A phenylalanine on a helix near the C terminus marks this site on 2-C-methyl-D-erythritol 4-phosphate cytidylyltransferase from Eubacteriales. Aliphatic side chains flank its ring, with charged residues further out. The binder is a 66-residue miniprotein that lays two helices across this surface. All structures and binding effects described here are predicted by computation; none has been measured.

Target sequence: MKLTMKKKQQPFISAVIVAAGSSSRMGEGVNKQLLMIGDMPVVAKSIRAFEQNELVREIVVVTRGENIMDIAAMAREFGFNKVREVVSGGETRQESVAKGITCTSKEAEYYLIHDGARPLVSQHTINAVIADAMEYGAATAGVPVKDTIKRVDAKSMVIQTPDRSVLYITQTPQMFRAEPYRQALRQAEQKGLSFTDDCQLFEQAGHPVAMSAGDYTNIKITTPEDMLFAQILVTAAVDN

Starting binder sequence: NEIDESVEFDEDTYSYMLYLLLRAFRDIFSKGLTPEEKEELIKLFKKEVKQLKKLYKKYQKRKKKR

Modelled complex:
Amino acid sequence: MKLTMKKKQQPFISAVIVAAGSSSRMGEGVNKQLLMIGDMPVVAKSIRAFEQNELVREIVVVTRGENIMDIAAMAREFGFNKVREVVSGGETRQESVAKGITCTSKEAEYYLIHDGARPLVSQHTINAVIADAMEYGAATAGVPVKDTIKRVDAKSMVIQTPDRSVLYITQTPQMFRAEPYRQALRQAEQKGLSFTDDCQLFEQAGHPVAMSAGDYTNIKITTPEDMLFAQILVTAAVDN
Amino acid sequence: NEIDESVEFDEDTYSYMLYLLLRAFRDIFSKGLTPEEKEELIKLFKKEVKQLKKLYKKYQKRKKKR
């Protein structure tokens, strides 16, 4: 009888990069040169962070339909060999993530979901989220709140000052075990529920979510000026 | 006031200070600036970021040479 070799723990992690949001806040007059961060576009830099990560098996990029060909060409130009598909999203971020997931490999054990507008994410943050999600089933990047937060009622009267030592600002990436995530999506769709992020979806389905160390500079680019700021912030990074 | 030699200028603090600079400049940009004013503020942002990075690097070198 032949002894079974110890199985190496290499889970199938499918990254889903969401870049299907409206660019209405980018405004008219956005210069193509201003969309570059260093030597590549914002979305390319976001994809590269996952392309270069050893634990990521494949990447699905969800974008606006009119951008599919340009994003696919960009992936070839930059040699993003893990990009499996570039697909159109939906009307909401939740719908766009759902569409991206249907295009991942059937072998996917985890979904690693990231905003394409967060090009400054570090390998340290990605790896922290992966490690925590593998241990606890789900994890999100985030940073501690440092401002005092007030809960107010509909009349703008203060009703509580939460303990900020346990409050975090959420970021992406966010990672989830694939099967429970698909079940949570089906349940939310049946009930007509939409959530602000993927963690809230998982929490409402009764699953724990770990908080992983993010970075305050892991910002989401939402305006043309953010492109210029991010270009400068890239030069200030202490690691990749 | 006294100089607090115990203040830690670690990577988290550095990143937070970069974020605070960004927040301040985002707020200024939201006020409907002329193209010339925008250009000048971007130059200032770049200068401030460069200065903060230099300060952080200097602090890290001093800490290593204890």
């Amino acid at each position: 009888m032949k002894l079974t070799m110890k199985k190496k723990q290499q889970p199938f992690i499918s990254a889903v990069i969401v870049a299907a949001g409206s660019s209405s806040r980018m405004g008219e007059g956005v210069n193509k040169q201003l969309l570059m961060i260093g030597d590549m576009p914002v979305v390319a830099k976001s994809i590269r962070a996952f392309e270069q990560n050893e634990l990521v098996r494949e990447i699905v990029v969800v974008t606006r339909g009119e951008n599919i060909m340009d994003i696919a060409a960009m992936a070839r130009e930059f040699g993003f060999n893990k990009v499996r598909e570039v697909v159109s999203g939906g009307e909401t971020r939740q719908e766009s993530v759902a569409k991206g997931i249907t295009c991942t490999s059937k072998e996917a054990e985890y979904y690693l979901i990231h905003d394409g507008a967060r090009p400054l994410v570090s390998q340290h943050t990605i790896n922290a989220v992966i490690a925590d999600a593998m241990e606890y089933g789900a994890a999100t990047a985030g940073v501690p709140v440092k401002d005092t937060i007030k809960r107010v009622d509909a009349k703008s009267m203060v009703i509580q000052t939460p303990d900020r030592s346990v409050l975090y600002i959420t970021q992406t990436p966010q990672m989830f075990r694939a099967e429970p995530y698909r079940q949570a999506l089906r349940q939310a769709e049946q009930k007509g529920l939409s959530f602000t992020d993927d963690c809230q979806l998982f929490e409402q389905a009764g699953h724990p979510v770990a908080m992983s160390a993010g970075d305050y500079t892991n910002i989401k680019i939402t305006t043309p000026e953010d492109m210029l700021f991010a270009q400068i912030l890239v030069t200030a990074a202490v690691d990749n | 006031n006294e100089i607090d030699e115990s203040v830690e200028f670690d990577e988290d603090t550095y990143s937070y200070m970069l974020y605070l600079l960004l927040r301040a400049f985002r707020d200024i940009f939201s006020k409907g600036l002329t193209p010339e004013e925008k250009e000048e503020l971007i130059k200032l942002f770049k200068k401030e970021v460069k200065q903060l990075k230099k300060l952080y690097k200097k602090y890290q070198k001093r800490k290593k040479k204890r």

The phenylalanine is the target's Phe229. It is surrounded by Leu22, Phe25, Arg26 and Phe29 from the binder's first helix and Ile42 and Phe45 from its second. Each mutant is compared with the template, the best design up to that point. Substitutions are always in the binder, and residues numbered above 66 belong to the target.

Changing tyrosine 16 to alanine, phenylalanine 29 to tyrosine and phenylalanine 45 to threonine gives a mutant that scores far below the template. Originally, Tyr16 rests on the target's Lys146 and Tyr216, Phe29 on Glu225 and Phe229, and Phe45 on Phe229, Ile232 and Leu233. The mutant cannot be placed reliably on the target. Losing two aromatic rings is a plausible cause, but the substitutions cannot be judged separately.

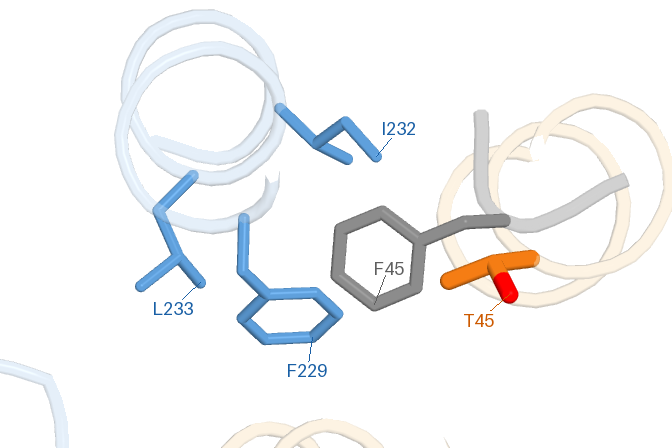
Phenylalanine 45 to threonine beside Phe229, Ile232 and Leu233, with the old side chain gray, the new one orange and target residues blue. Dashes in these pictures mark polar contacts in a single prediction; the text follows the consensus of the predictions, so the two can differ.

Leucine 22 to threonine is expected to hurt binding. Leucine reaches both Ile219 and Phe229 of the target, whereas the shorter, more polar threonine reaches only Phe229. The binder also loses Arg26's hydrogen bond to the Lys220 backbone and Lys38's salt bridge to Glu225, suggesting that the disturbance spreads.

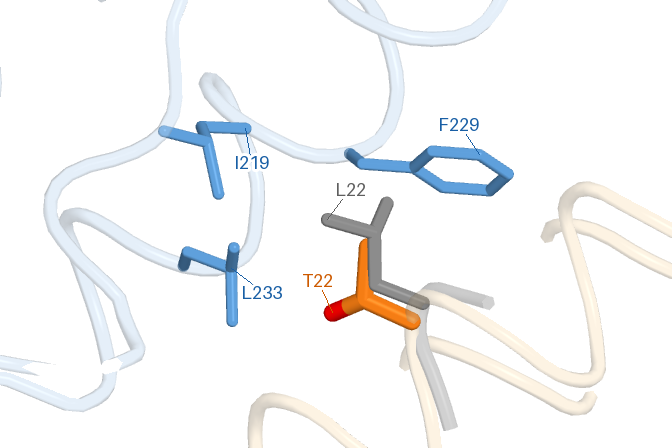
Leucine 22 to threonine, with the target's Ile219, Phe229 and Leu233.

With serine 15 to aspartate, in the first helix, the mutant scores about level with the template. Serine only grazes the target's loop from Asp215 to Thr217. Aspartate packs against it, hydrogen bonding to the backbone of Tyr216 and Thr217 and to the Thr217 side chain. It also brings negative charge close to Asp215, which may cancel the benefit. Ser15 stays.

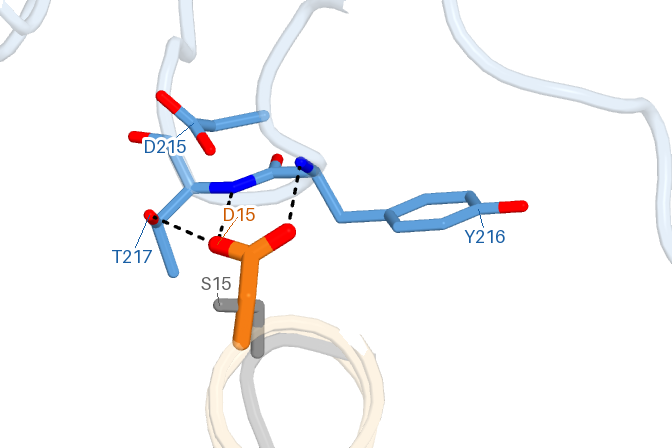
Serine 15 to aspartate, with the target's Asp215, Tyr216 and Thr217.

Isoleucine 42 to valine, phenylalanine 45 to methionine and lysine 50 to glutamate, all in the second helix, are together expected to hurt. Valine keeps isoleucine's contact with the target's Leu228 but misses Phe229. Methionine holds Phe229 and Ile232 while trading Leu233 for Leu228, and neither residue at position 50 engages the target steadily. Some new packing appears elsewhere, but the binder's Leu22 leaves Ile219, Phe25 leaves Phe229, and Arg26 loses its backbone hydrogen bond. The hydrophobic cluster seems to rearrange into a poorer fit.

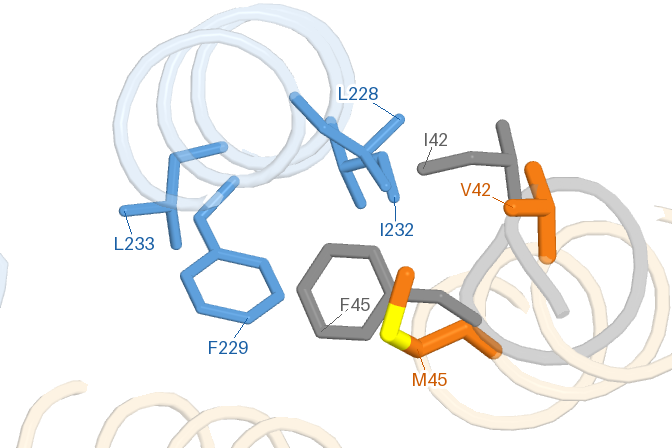
Phenylalanine 45 to methionine and isoleucine 42 to valine, with the target's Leu228, Phe229, Ile232 and Leu233.

Phenylalanine 25 to tyrosine is expected to help, and this mutant becomes the template. Both rings pack against the target's Phe229, and the added hydroxyl finds no evident partner on the target. Tyrosine preserves the aromatic pairing, but the contacts do not explain why it does better.

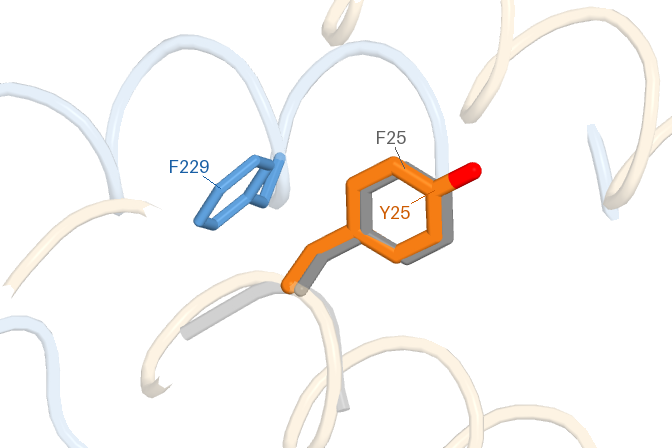
Phenylalanine 25 to tyrosine, with the target's Phe229.

A mutant combining tyrosine 19 to arginine, leucine 22 to alanine and lysine 53 to glutamate scores far below the new template. In the template, Tyr19 lies on the target's Tyr216 and Leu22 spans Ile219 and Phe229. Lys53, in the second helix, packs on Ala236 and hydrogen bonds to the backbone of Thr235 and Ala237. The prediction settles on no dependable arrangement for the mutant. Glutamate cannot donate hydrogen bonds to backbone carbonyls as lysine can, and alanine removes much nonpolar surface, but any of the substitutions could contribute.

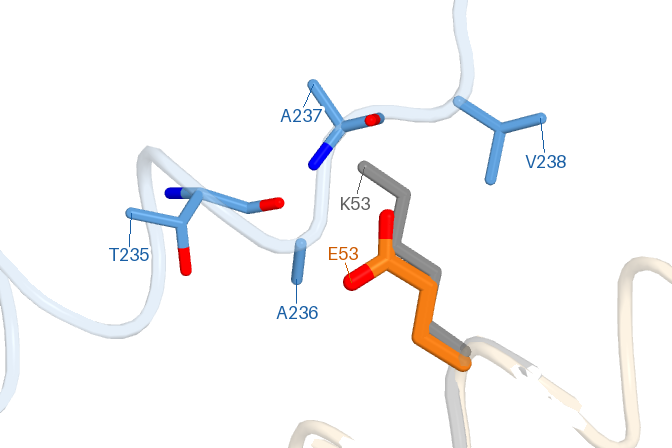
Lysine 53 to glutamate, with the mutant laid onto the earlier design's pose beside the target's Thr235, Ala236, Ala237 and Val238.

Lysine 57 to leucine leaves predicted binding essentially unchanged. Lysine, far along the second helix, has no lasting partner on the target, while leucine packs against Val238. The nonpolar pairing is chemically reasonable but perhaps too peripheral to count for much, and the template is retained.

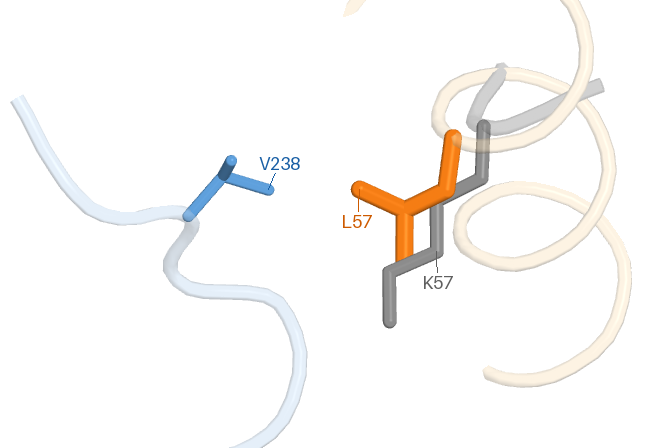
Lysine 57 to leucine, with the target's Val238.

Leucine 22 to threonine, now made alongside Tyr25, scores far below the template. Threonine again keeps the target's Phe229 and misses Ile219, and Arg26 again loses its hydrogen bond to Lys220. The Lys38 salt bridge survives here, so its loss is not needed for the penalty.

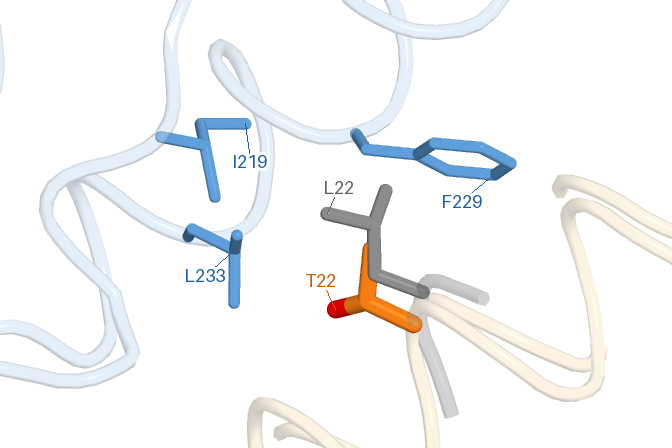
Leucine 22 to threonine in the Tyr25 template, with the target's Ile219, Phe229 and Leu233.

Lysine 58 to arginine makes no appreciable difference to the prediction. Neither side chain makes steady contact with the target from this part of the second helix, and the positive charge is conserved. Lys58 remains.

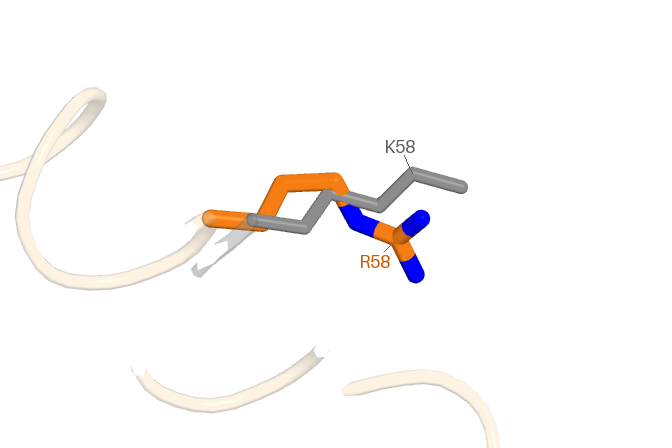
Lysine 58 to arginine, with no target residue near enough to be drawn.

Leucine 22 to isoleucine is expected to hurt badly. Isoleucine keeps the target's Phe229 but exchanges Ile219 for Leu233, while the binder's Phe45 loses its own contact with Leu233. Since the two isomers are equally large and similarly hydrophobic, shape is the likely issue. Isoleucine, like threonine, branches next to the backbone, and neither reaches Ile219 as leucine does by branching one carbon further out.

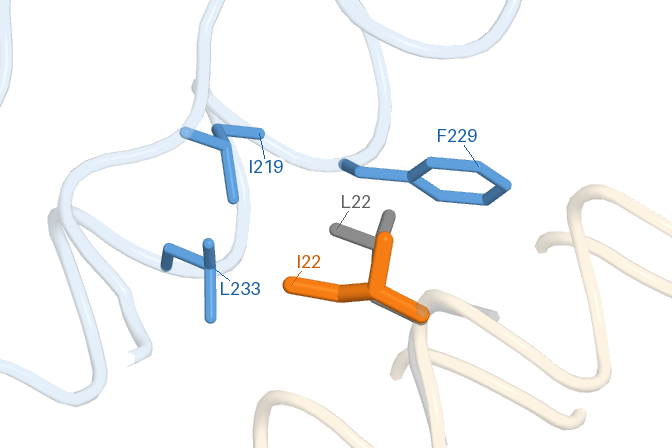
Leucine 22 to isoleucine, with the target's Ile219, Phe229 and Leu233.

Aspartate 12 to glutamate, threonine 34 to serine and lysine 57 to leucine together score above the template, and all three are carried forward. In the first helix, Asp12 only brushes the target's Tyr216, whereas the longer glutamate forms a salt bridge with Lys146. Position 34, in the loop between the binder's helices, has no steady contact before or after, and Leu57 again meets Val238. Because Leu57 was neutral alone, the salt bridge is an attractive explanation, although no mutant isolates it.

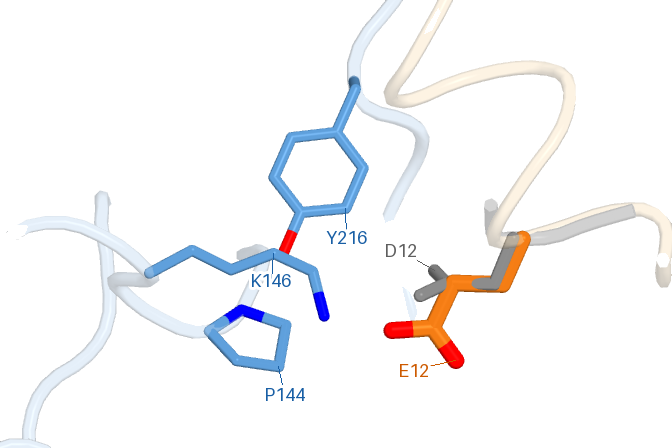
Aspartate 12 to glutamate, with the target's Pro144, Lys146 and Tyr216.

Combining leucine 22 to threonine, aspartate 27 to glutamate and lysine 46 to arginine puts the mutant far below this template. Position 27, in the first helix, stays out of steady contact, and Arg46, in the second, lies on the target's Ile232 as lysine did. Thr22 misses Ile219. The binder's Ile42 picks up Ile232, but the Arg26 hydrogen bond, the Lys38 salt bridge and Phe45's contact with Leu233 all disappear. Given its behavior alone, threonine could account for the decline.

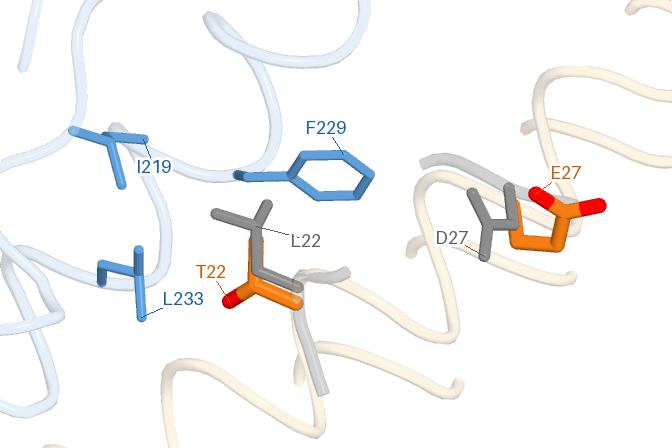
Leucine 22 to threonine and aspartate 27 to glutamate, with the target's Ile219, Phe229 and Leu233.

Tyrosine 56 to arginine is expected to hurt. The tyrosine ring, in the second helix, covers the target's Val238, while arginine only skims Ala236 and Val238. Although Leu22 gains Leu233, the binder's Val49 loses Ala236 and Lys53 loses its hydrogen bond to Ala237, both contacts that this template makes. A broad ring probably steadies the target's tail better than a flexible, charged chain.

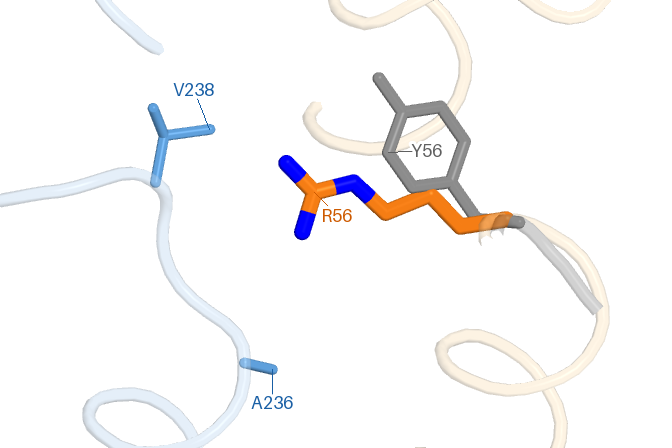
Tyrosine 56 to arginine, with the target's Ala236 and Val238.

On its own in the current template, leucine 22 to threonine scores far lower. Contact with the target's Ile219 is lost along with Arg26's hydrogen bond to Lys220, and new packing between Ile42 and Ile232 does not compensate. The recurring pair of losses suggests that leucine helps seat the binder against the loop carrying Ile219 and Lys220.

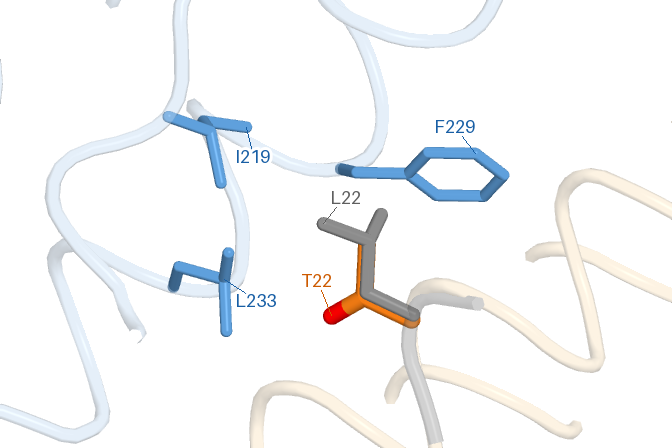
Leucine 22 to threonine in the template carrying Glu12, with the target's Ile219, Phe229 and Leu233.

Glutamate 11 to arginine, lysine 50 to glutamate and tyrosine 56 to arginine jointly score below the template. In the first helix, Glu11 sits near the like charge of the target's Asp215, whereas Arg11 packs on Val238 and Asp239 and hydrogen bonds to the Asp239 backbone. Glu50 comes only lightly against Thr235. Arg56 gives up Val238 and just grazes Asp239, with the same losses at Val49 and Lys53 as before. Any benefit from Arg11 is insufficient in this combination.

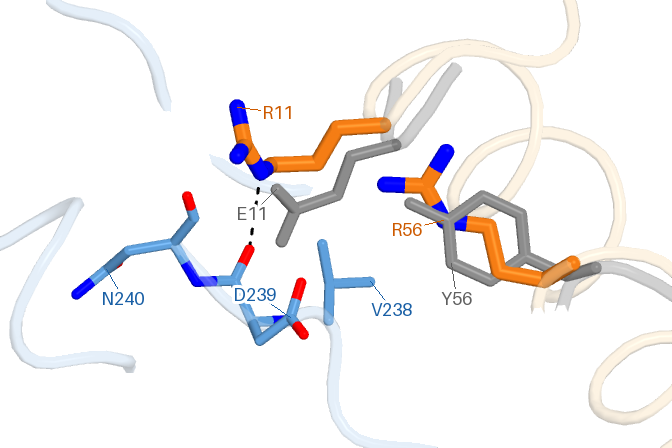
Glutamate 11 to arginine and tyrosine 56 to arginine, with the target's Val238, Asp239 and Asn240.

A large loss of predicted binding follows lysine 38 to tyrosine. From the second helix, lysine forms a salt bridge with the target's Glu225. Tyrosine packs against Leu228 instead, and the binder's Phe45 slips off Leu233. The new nonpolar contact is apparently a poor exchange for the complementary charge.

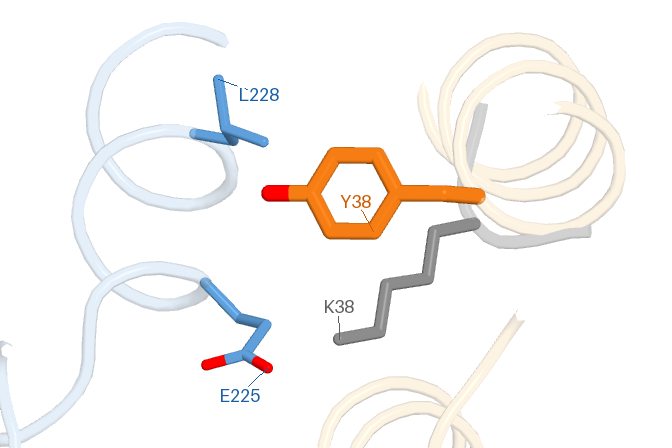
Lysine 38 to tyrosine, with the target's Glu225 and Leu228.

Isoleucine 42 to valine is expected to hurt when made alone. Isoleucine packs against the target's Leu228 and Phe229, but valine, one carbon smaller, loses Phe229 and makes only glancing contact with Leu228 and Ile232. The extra carbon seems to fill space between the two helices of binder and target.

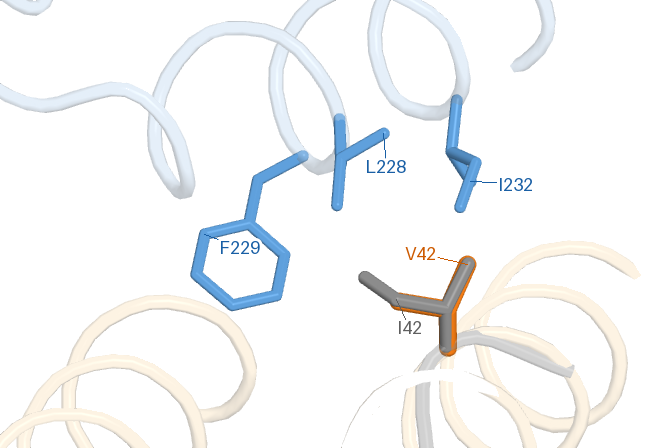
Isoleucine 42 to valine, with the target's Leu228, Phe229 and Ile232.

The best design overall carries aspartate 12 to glutamate, phenylalanine 25 to tyrosine, threonine 34 to serine and lysine 57 to leucine. It scores above the starting binder, and its interface is predicted with confidence.

Final binder sequence: NEIDESVEFDEETYSYMLYLLLRAYRDIFSKGLSPEEKEELIKLFKKEVKQLKKLYLKYQKRKKKR

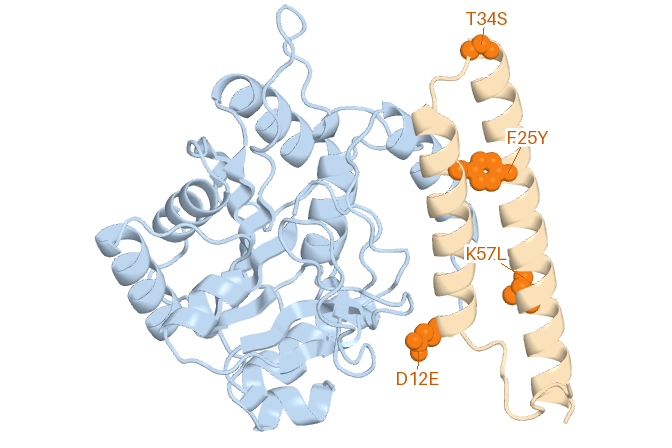
The whole final complex, with the target pale blue, the binder pale orange and side chains that differ from the start as orange spheres.

The predictions favor a closely fitted hydrophobic cluster around the target's Phe229. Binder position 22 wants leucine, which also reaches Ile219; position 42 prefers isoleucine to valine; and position 25 prefers tyrosine to phenylalanine. Phe29 and Phe45 complete the cluster, while Tyr16 and Tyr19 cover the target's Tyr216, though these four were changed only in combinations.

Around this center, the favored binder pairs Lys38 with the target's Glu225 and, less certainly, Glu12 with Lys146. It retains the salt bridges from Arg23 to Asp147 and Arg26 to Asp226, neither tested directly, and holds the target's tail with Lys53's backbone hydrogen bonds and Tyr56's ring. The predictions argue against threonine or isoleucine at 22, a smaller side chain at 42, tyrosine in place of the charge at 38 and arginine in place of the ring at 56. Added contacts at the margins, as at positions 15 and 57, bring no clear predicted gain by themselves.